# Minibinder interface with a Thermoprotei AbrB family regulator

The target is an AbrB family transcriptional regulator from Thermoprotei.

Target sequence: MKIREIVKVDSKGRITIPLVIREALDIREGMNVLLIADTSKKEVIVSPISQEAQLLEIEFEMEDRPGALAEVVSELARQGVDMIITRCTALKRGETAECLVVADVSKSTITTEKELEKLLNRLEPIRMVKVRSFQKSL

Starting binder: MVDQIKSFIEELRELIEKGKDLHLLEQILKVAENAFSVSDLESLSPETLKEYNEAVSKAKRILKEKSQ

Computed backbone of the complex, before any changes:
Amino acid sequence: MKIREIVKVDSKGRITIPLVIREALDIREGMNVLLIADTSKKEVIVSPISQEAQLLEIEFEMEDRPGALAEVVSELARQGVDMIITRCTALKRGETAECLVVADVSKSTITTEKELEKLLNRLEPIRMVKVRSFQKSL
Amino acid sequence: MVDQIKSFIEELRELIEKGKDLHLLEQILKVAENAFSVSDLESLSPETLKEYNEAVSKAKRILKEKSQ
């Protein structure tokens, strides 16, 4: 089901998420939302997150071969990582791809940047990985 | 990205058939819906795109039926 709304940005740069959208996505007062802007597409993704979330940003390059992404995702899922946002782009077709994952590790056995980098670096398709803490605007 | 999408279709189908690991199914579905652009999906053959949409829809039904 697709919900479409037009809203106006006010003088302080604010918008209101329409009630119909908030109800459909179960967004309530006091919840946090993650905003990810893609400046090349002029888009923003809005994703609700729990207040207990422990967010890490995982940037990696991998072999762009069949099954490579599924292997990486399956290993993260096995550790209990919740991949809130995943974006992948081919750097060289059939050779390398770059992916960005915003991950909630609050229910994972692996919760630090260094531990996660070590895990991912052991996977055969991984060429490079960098993990950093997600910084809040406020 | 076509090869990655095809691999995800296969993984979704396998997880749906086995019906055992709902957390992995959920994460594979979540990534399948978020990782690939509209232009990546439009580059698929009509047959492959149909397979993708069917696998995604079926995974969503299973996860909805099992959620509490």
């Amino acid at each position: 089901m697709k919900i479409r709304e037009i809203v106006k940005v006010d003088s302080k740069g604010r918008i209101t998420i329409p009630l119909v959208i908030r109800e459909a996505l179960d967004i309530r007062e006091g919840m946090n939302v993650l905003l990810i802007a893609d400046t090349s597409k002029k888009e923003v993704i809005v994703s609700p997150i729990s207040q207990e979330a422990q967010l890490l940003e995982i940037e990696f390059e991998m072999e762009d071969r069949p099954g490579a992404l599924a292997e990486v995702v399956s290993e993260l899922a096995r550790q209990g990582v919740d991949m809130i946002i995943t974006r992948c782009t081919a750097l060289k077709r059939g050779e390398t791809a770059e992916c960005l994952v915003v991950a909630d590790v609050s229910k994972s056995t692996i919760t630090t940047e260094k531990e996660l980098e070590k895990l991912l670096n052991r996977l055969e398709p991984i060429r490079m990985v960098k993990v950093r803490s997600f910084q809040k605007s406020l | 990205m076509v090869d990655q999408i095809k691999s995800f279709i296969e993984e979704l189908r396998e997880l749906i058939e086995k019906g055992k690991d709902l957390h992995l199914l959920e994460q594979i579905l979540k990534v399948a819906e978020n990782a690939f652009s509209v232009s990546d999906l439009e580059s698929l053959s009509p047959e492959t795109l149909k397979e993708y949409n069917e696998a995604v829809s079926k995974a969503k039904r299973i996860l909805k039926e099992k959620s509490q």

All structures and outcomes here come from computer modelling, and none has been tested experimentally.

## Helix 1 and the target's D64 loop

The first variant is Q4A. In the starting binder, the initial parent, Q4 on helix 1 hydrogen-bonds to target D64 and to the backbone of target R65 and L69. Predicted binding is weaker. The model cannot place the binder reliably, perhaps because alanine has no polar group to anchor it to this loop.

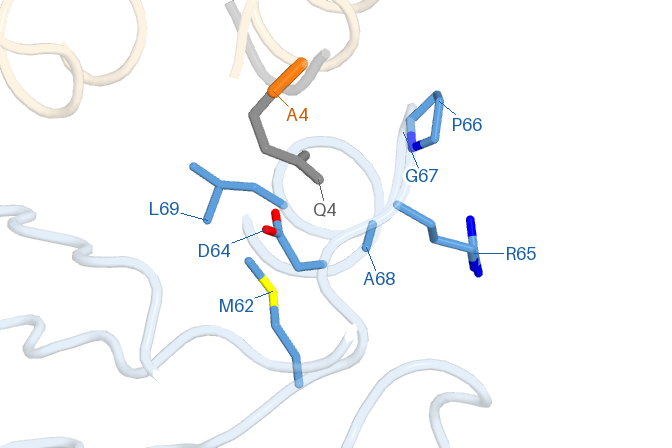
Q4A beside target D64, R65 and L69, with the old side chain gray, the new one orange and target residues blue. Dashes in these pictures mark polar contacts in a single prediction; the text goes by what most predictions agree on, which may be fewer bonds.

Q4S puts a small hydroxyl in place of the same bonding amide. The predicted effect is negative. S4 only grazes target D64 and R65, so polarity without glutamine's reach appears insufficient.

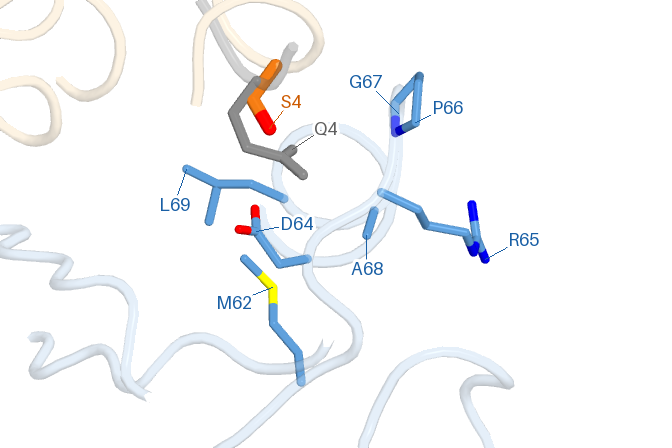
Q4S with target D64, R65 and L69.

## Helix 2 near target A77 and D82

H23F changes a helix 2 histidine that rests against target A77 and hydrogen-bonds to its backbone. This mutation is predicted to stabilize the complex, and the variant becomes the parent. F23 gives up the hydrogen bond but covers target A77, G80 and V81, a largely nonpolar patch that probably suits a phenyl ring better.

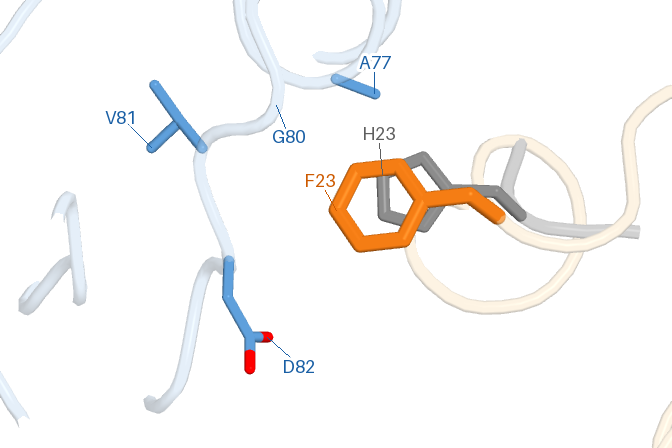
H23F with target A77, G80 and V81.

One turn along, Q27V replaces a glutamine that lies against target A77, D82 and M83, bonding to D82 and the M83 backbone. Predicted binding is much weaker, and no dependable binding mode emerges. Valine is shorter, cannot form those bonds and is less at home in a helix, all of which may contribute.

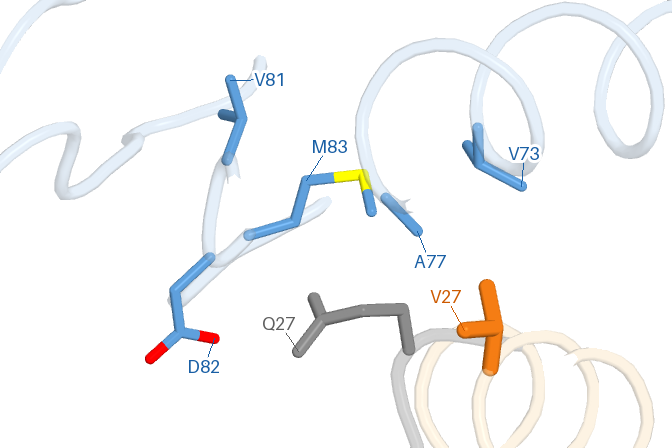
Q27V with target A77, D82 and M83.

## The binder's N-terminal end

M1K puts a charged side chain where methionine lightly brushes target D64, C88 and A97. The change is predicted to destabilize the complex. K1 only skims target C88. Binder Q4 loses its bond to target D64, binder V31 leaves target L69, and binder A35 loses its backbone bond to target T86. A disturbance to the wider fit seems likely.

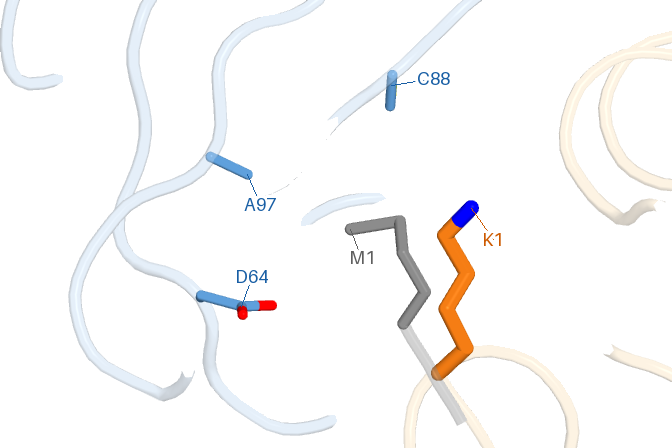
M1K with target D64, C88 and A97.

Q4W brings a large ring to the position that bonds with target D64 and the R65 and L69 backbone. Predicted binding weakens. W4 still bonds to D64 and lies against target M62, L69, C88 and A97, but glutamine's backbone bonds are gone. Binder A35 also loses its backbone bonds to target T86 and C88, suggesting that the bulk displaces helix 2.

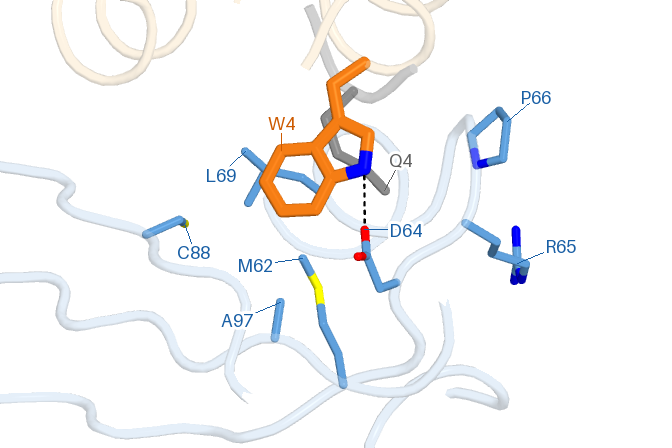
Q4W with target M62, D64, L69, C88 and A97.

## Across the binder's helices

S7H+Q27V alters both the serine bonded to the target G67 backbone and the glutamine bonded to target D82 and M83. The predicted effect is strongly negative, leaving the binder's placement uncertain. Q27V behaves this way alone, so little can be concluded about S7H.

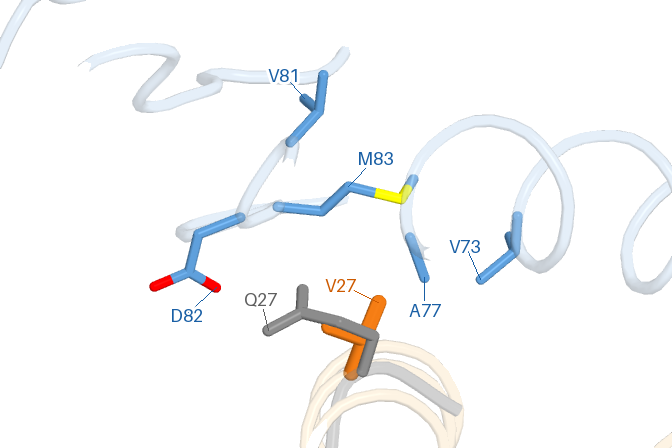
Q27V, from S7H+Q27V, with target A77, D82 and M83.

F23A+V31P removes the ring covering target A77, G80 and V81, along with a valine nestled among target L69, V73, M83 and T86. The pair is predicted to destabilize the complex greatly, and the model finds no convincing arrangement. Lost nonpolar contact and a helix-breaking proline are both plausible causes, which this variant cannot separate.

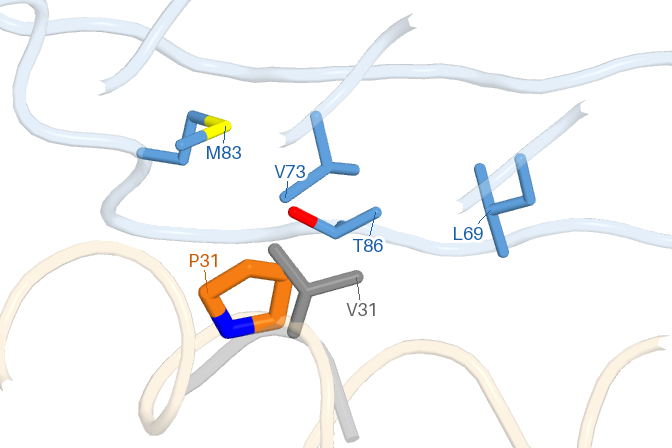
V31P, from F23A+V31P, with target L69, V73, M83 and T86.

D3S+V56T changes an aspartate resting on target P66 and a helix 4 valine that has no consistent target contact. Predicted binding is stronger, and both mutations pass into the parent. S3 still touches P66, and T56 has no lasting contact either. Removing a negative charge near target D64 might help, but neither mutation is tested alone.

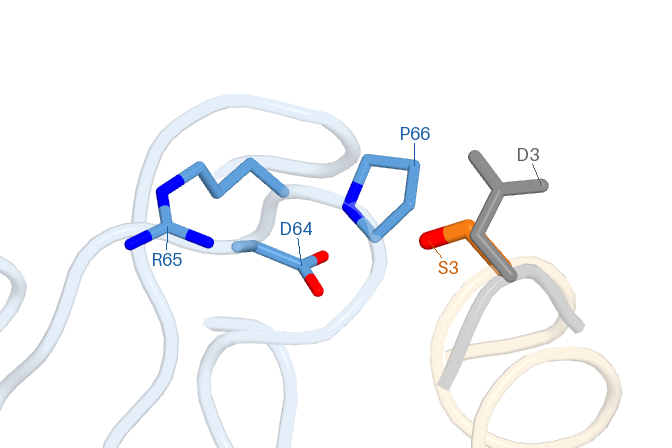
D3S, from D3S+V56T, with target D64, R65 and P66.

## Around target L69 and C88

With Q4I, a branched hydrocarbon replaces the amide bonded to target D64, R65 and L69. The predicted effect is negative. I4 sits against D64 and L69 without hydrogen bonds. Binder M1 gains contacts with target D64 and C88, and binder S7 with target P66, but these apparently do not compensate.

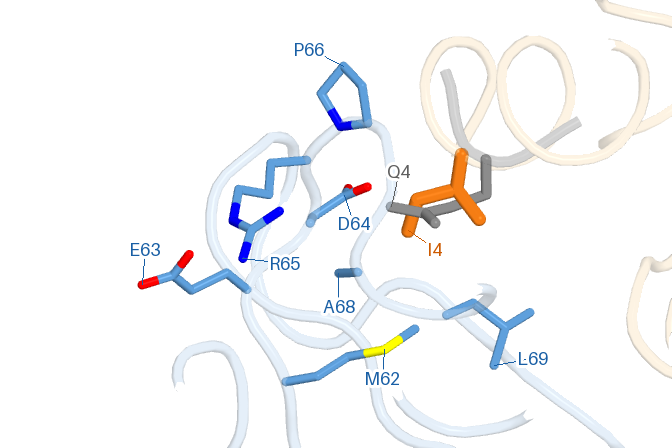
Q4I with target D64, R65 and L69.

Q4E+A35G makes that same glutamine acidic and trims a helix 2 alanine that touches target T86 and shares a backbone hydrogen bond with it. Predicted binding is far weaker. E4 bonds to the backbone of target G67, A68 and L69 but not to D64. G35 forms a backbone bond with target C88 instead, and binder V31 loses target M83. Repulsion from D64 and glycine's flexibility could each play a part.

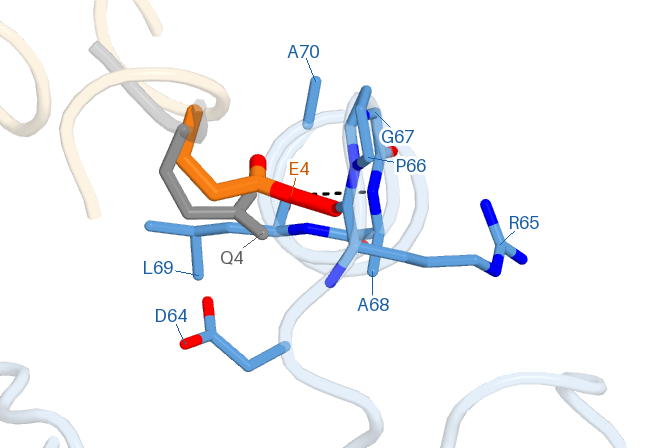
Q4E, from Q4E+A35G, with target D64, G67, A68 and L69.

A35R lengthens the alanine that sits backbone to backbone with target T86. It is predicted to destabilize the complex severely. R35 lies on target L69 and C88, and the T86 bond disappears. Binder Q4 loses its bonds to the target backbone, and binder F36 leaves target L69. Arginine probably crowds this close approach.

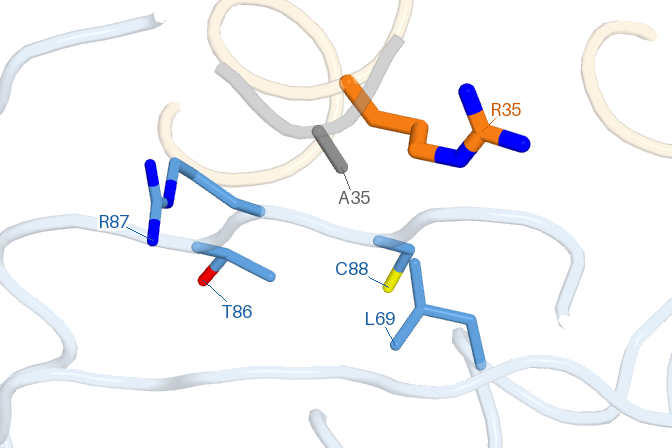
A35R with target L69, T86 and C88.

## Helix 2 along target V73 and the I84–T86 strand

I28L swaps the isoleucine touching target V73 for its isomer. Predicted binding is essentially unchanged, so the parent keeps I28. L28 also touches V73, suggesting that either shape fits. Elsewhere, binder M1 gains contacts with target M62, D64 and C88, while binder Q4 loses its bond to target R65 and binder A35 its packing against target T86.

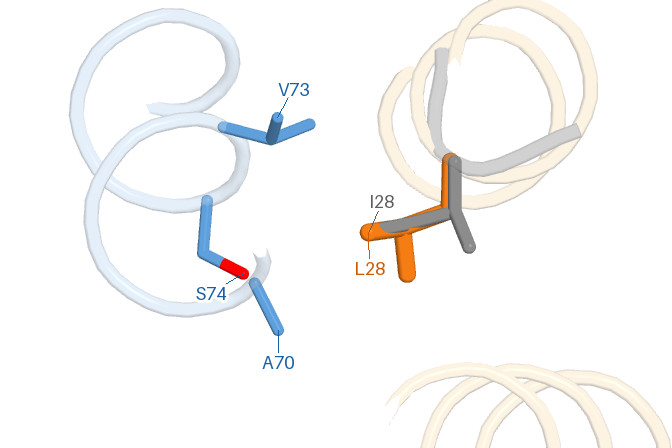
I28L with target A70, V73 and S74.

N34Q extends an asparagine that only just reaches target I84, T86 and R87. The predicted effect is positive, and this variant is the new parent. Q34 bonds to the backbone of target I84 and T86 and lies against I85 and T86, although binder A35 loses hold of T86. Binder M1 and Q4 shift as they do with I28L, which brings no gain, so the likelier cause is the longer amide reaching the strand's backbone.

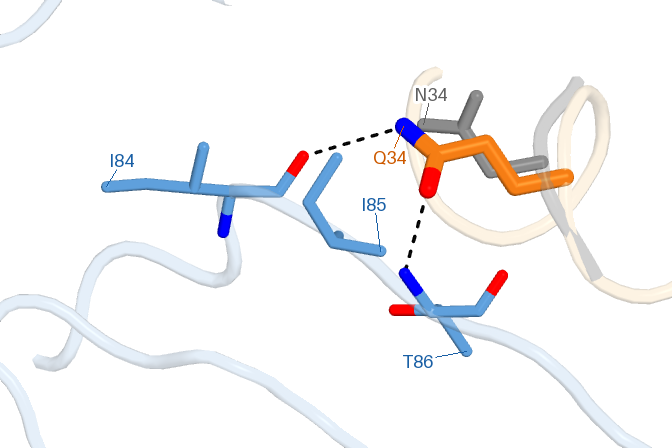
N34Q with target I84, I85 and T86.

## Binder position 4 and the D64 loop

Q4S is made on this parent, where glutamine bonds to target D64 and the L69 backbone and rests against R65. Predicted binding falls sharply. S4 again makes only glancing contact with D64 and R65, and binder M1 loses target M62, D64 and C88. Glutamine may therefore also help seat the N-terminus.

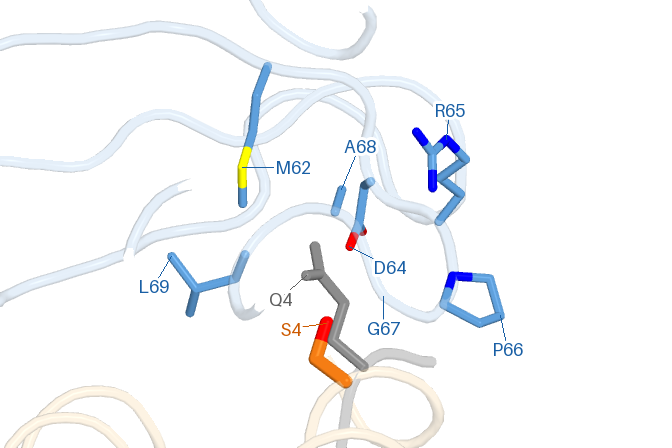
Q4S with target M62, D64, R65 and L69.

Q4E, now on its own, turns the amide linking target D64 and L69 into a carboxylate. This is predicted to destabilize the complex. E4 bonds to the backbone of target G67, A68 and L69, while binder M1 and S3 lose their bonds to target D64. Glutamate can accept hydrogen bonds from the backbone, but it cannot donate one to D64 and probably repels it.

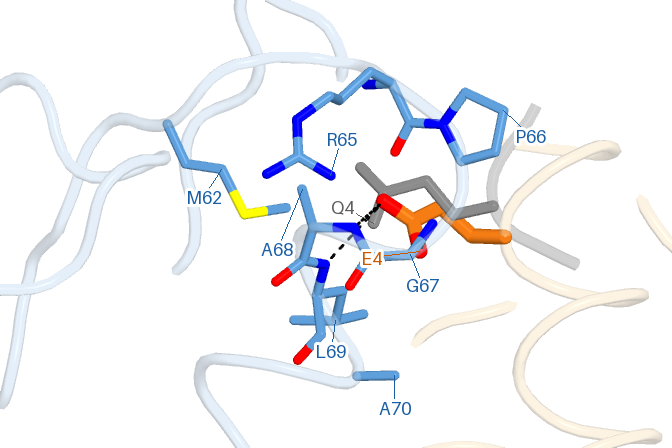
Q4E with target P66, G67, A68 and L69.

## What the target wants from a binder

The best design is D3S+H23F+N34Q+V56T. Its predicted binding is much stronger than the starting binder's, and its interface is modelled with confidence.

Final binder: MVSQIKSFIEELRELIEKGKDLFLLEQILKVAEQAFSVSDLESLSPETLKEYNEATSKAKRILKEKSQ

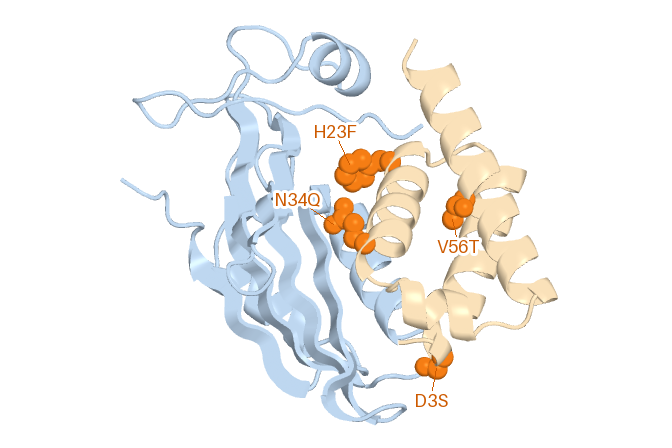
The final complex, with the target pale blue, the binder pale orange and side chains that differ from the start as orange spheres.

The predictions favor glutamine at three binder positions. Q4 links target D64 to the L69 backbone, Q27 bonds to target D82 and M83, and Q34 reaches the backbone of target I84 and T86. These sites appear to need both length and hydrogen bonding.

Nonpolar contacts complete the interface. The predictions favor phenylalanine at binder position 23, over target A77, G80 and V81, and accept isoleucine or leucine at 28, against target V73. Near target C88, they prefer methionine to lysine at binder position 1 and small alanine to arginine at 35. S3 bonds to target D64 in the final model, though its benefit is not separated from that of T56.

Binder V31 fills the nonpolar site by target L69 and V73, and binder S7 bonds to the target G67 backbone, but neither is mutated alone. The packing of binder F8 and L24 and the salt bridge from binder K30 to target D82 are untested.

The predictions argue against small, nonpolar, bulky or acidic replacements for binder Q4, valine at 27 and arginine at 35. Proline within helix 2 is also a likely risk.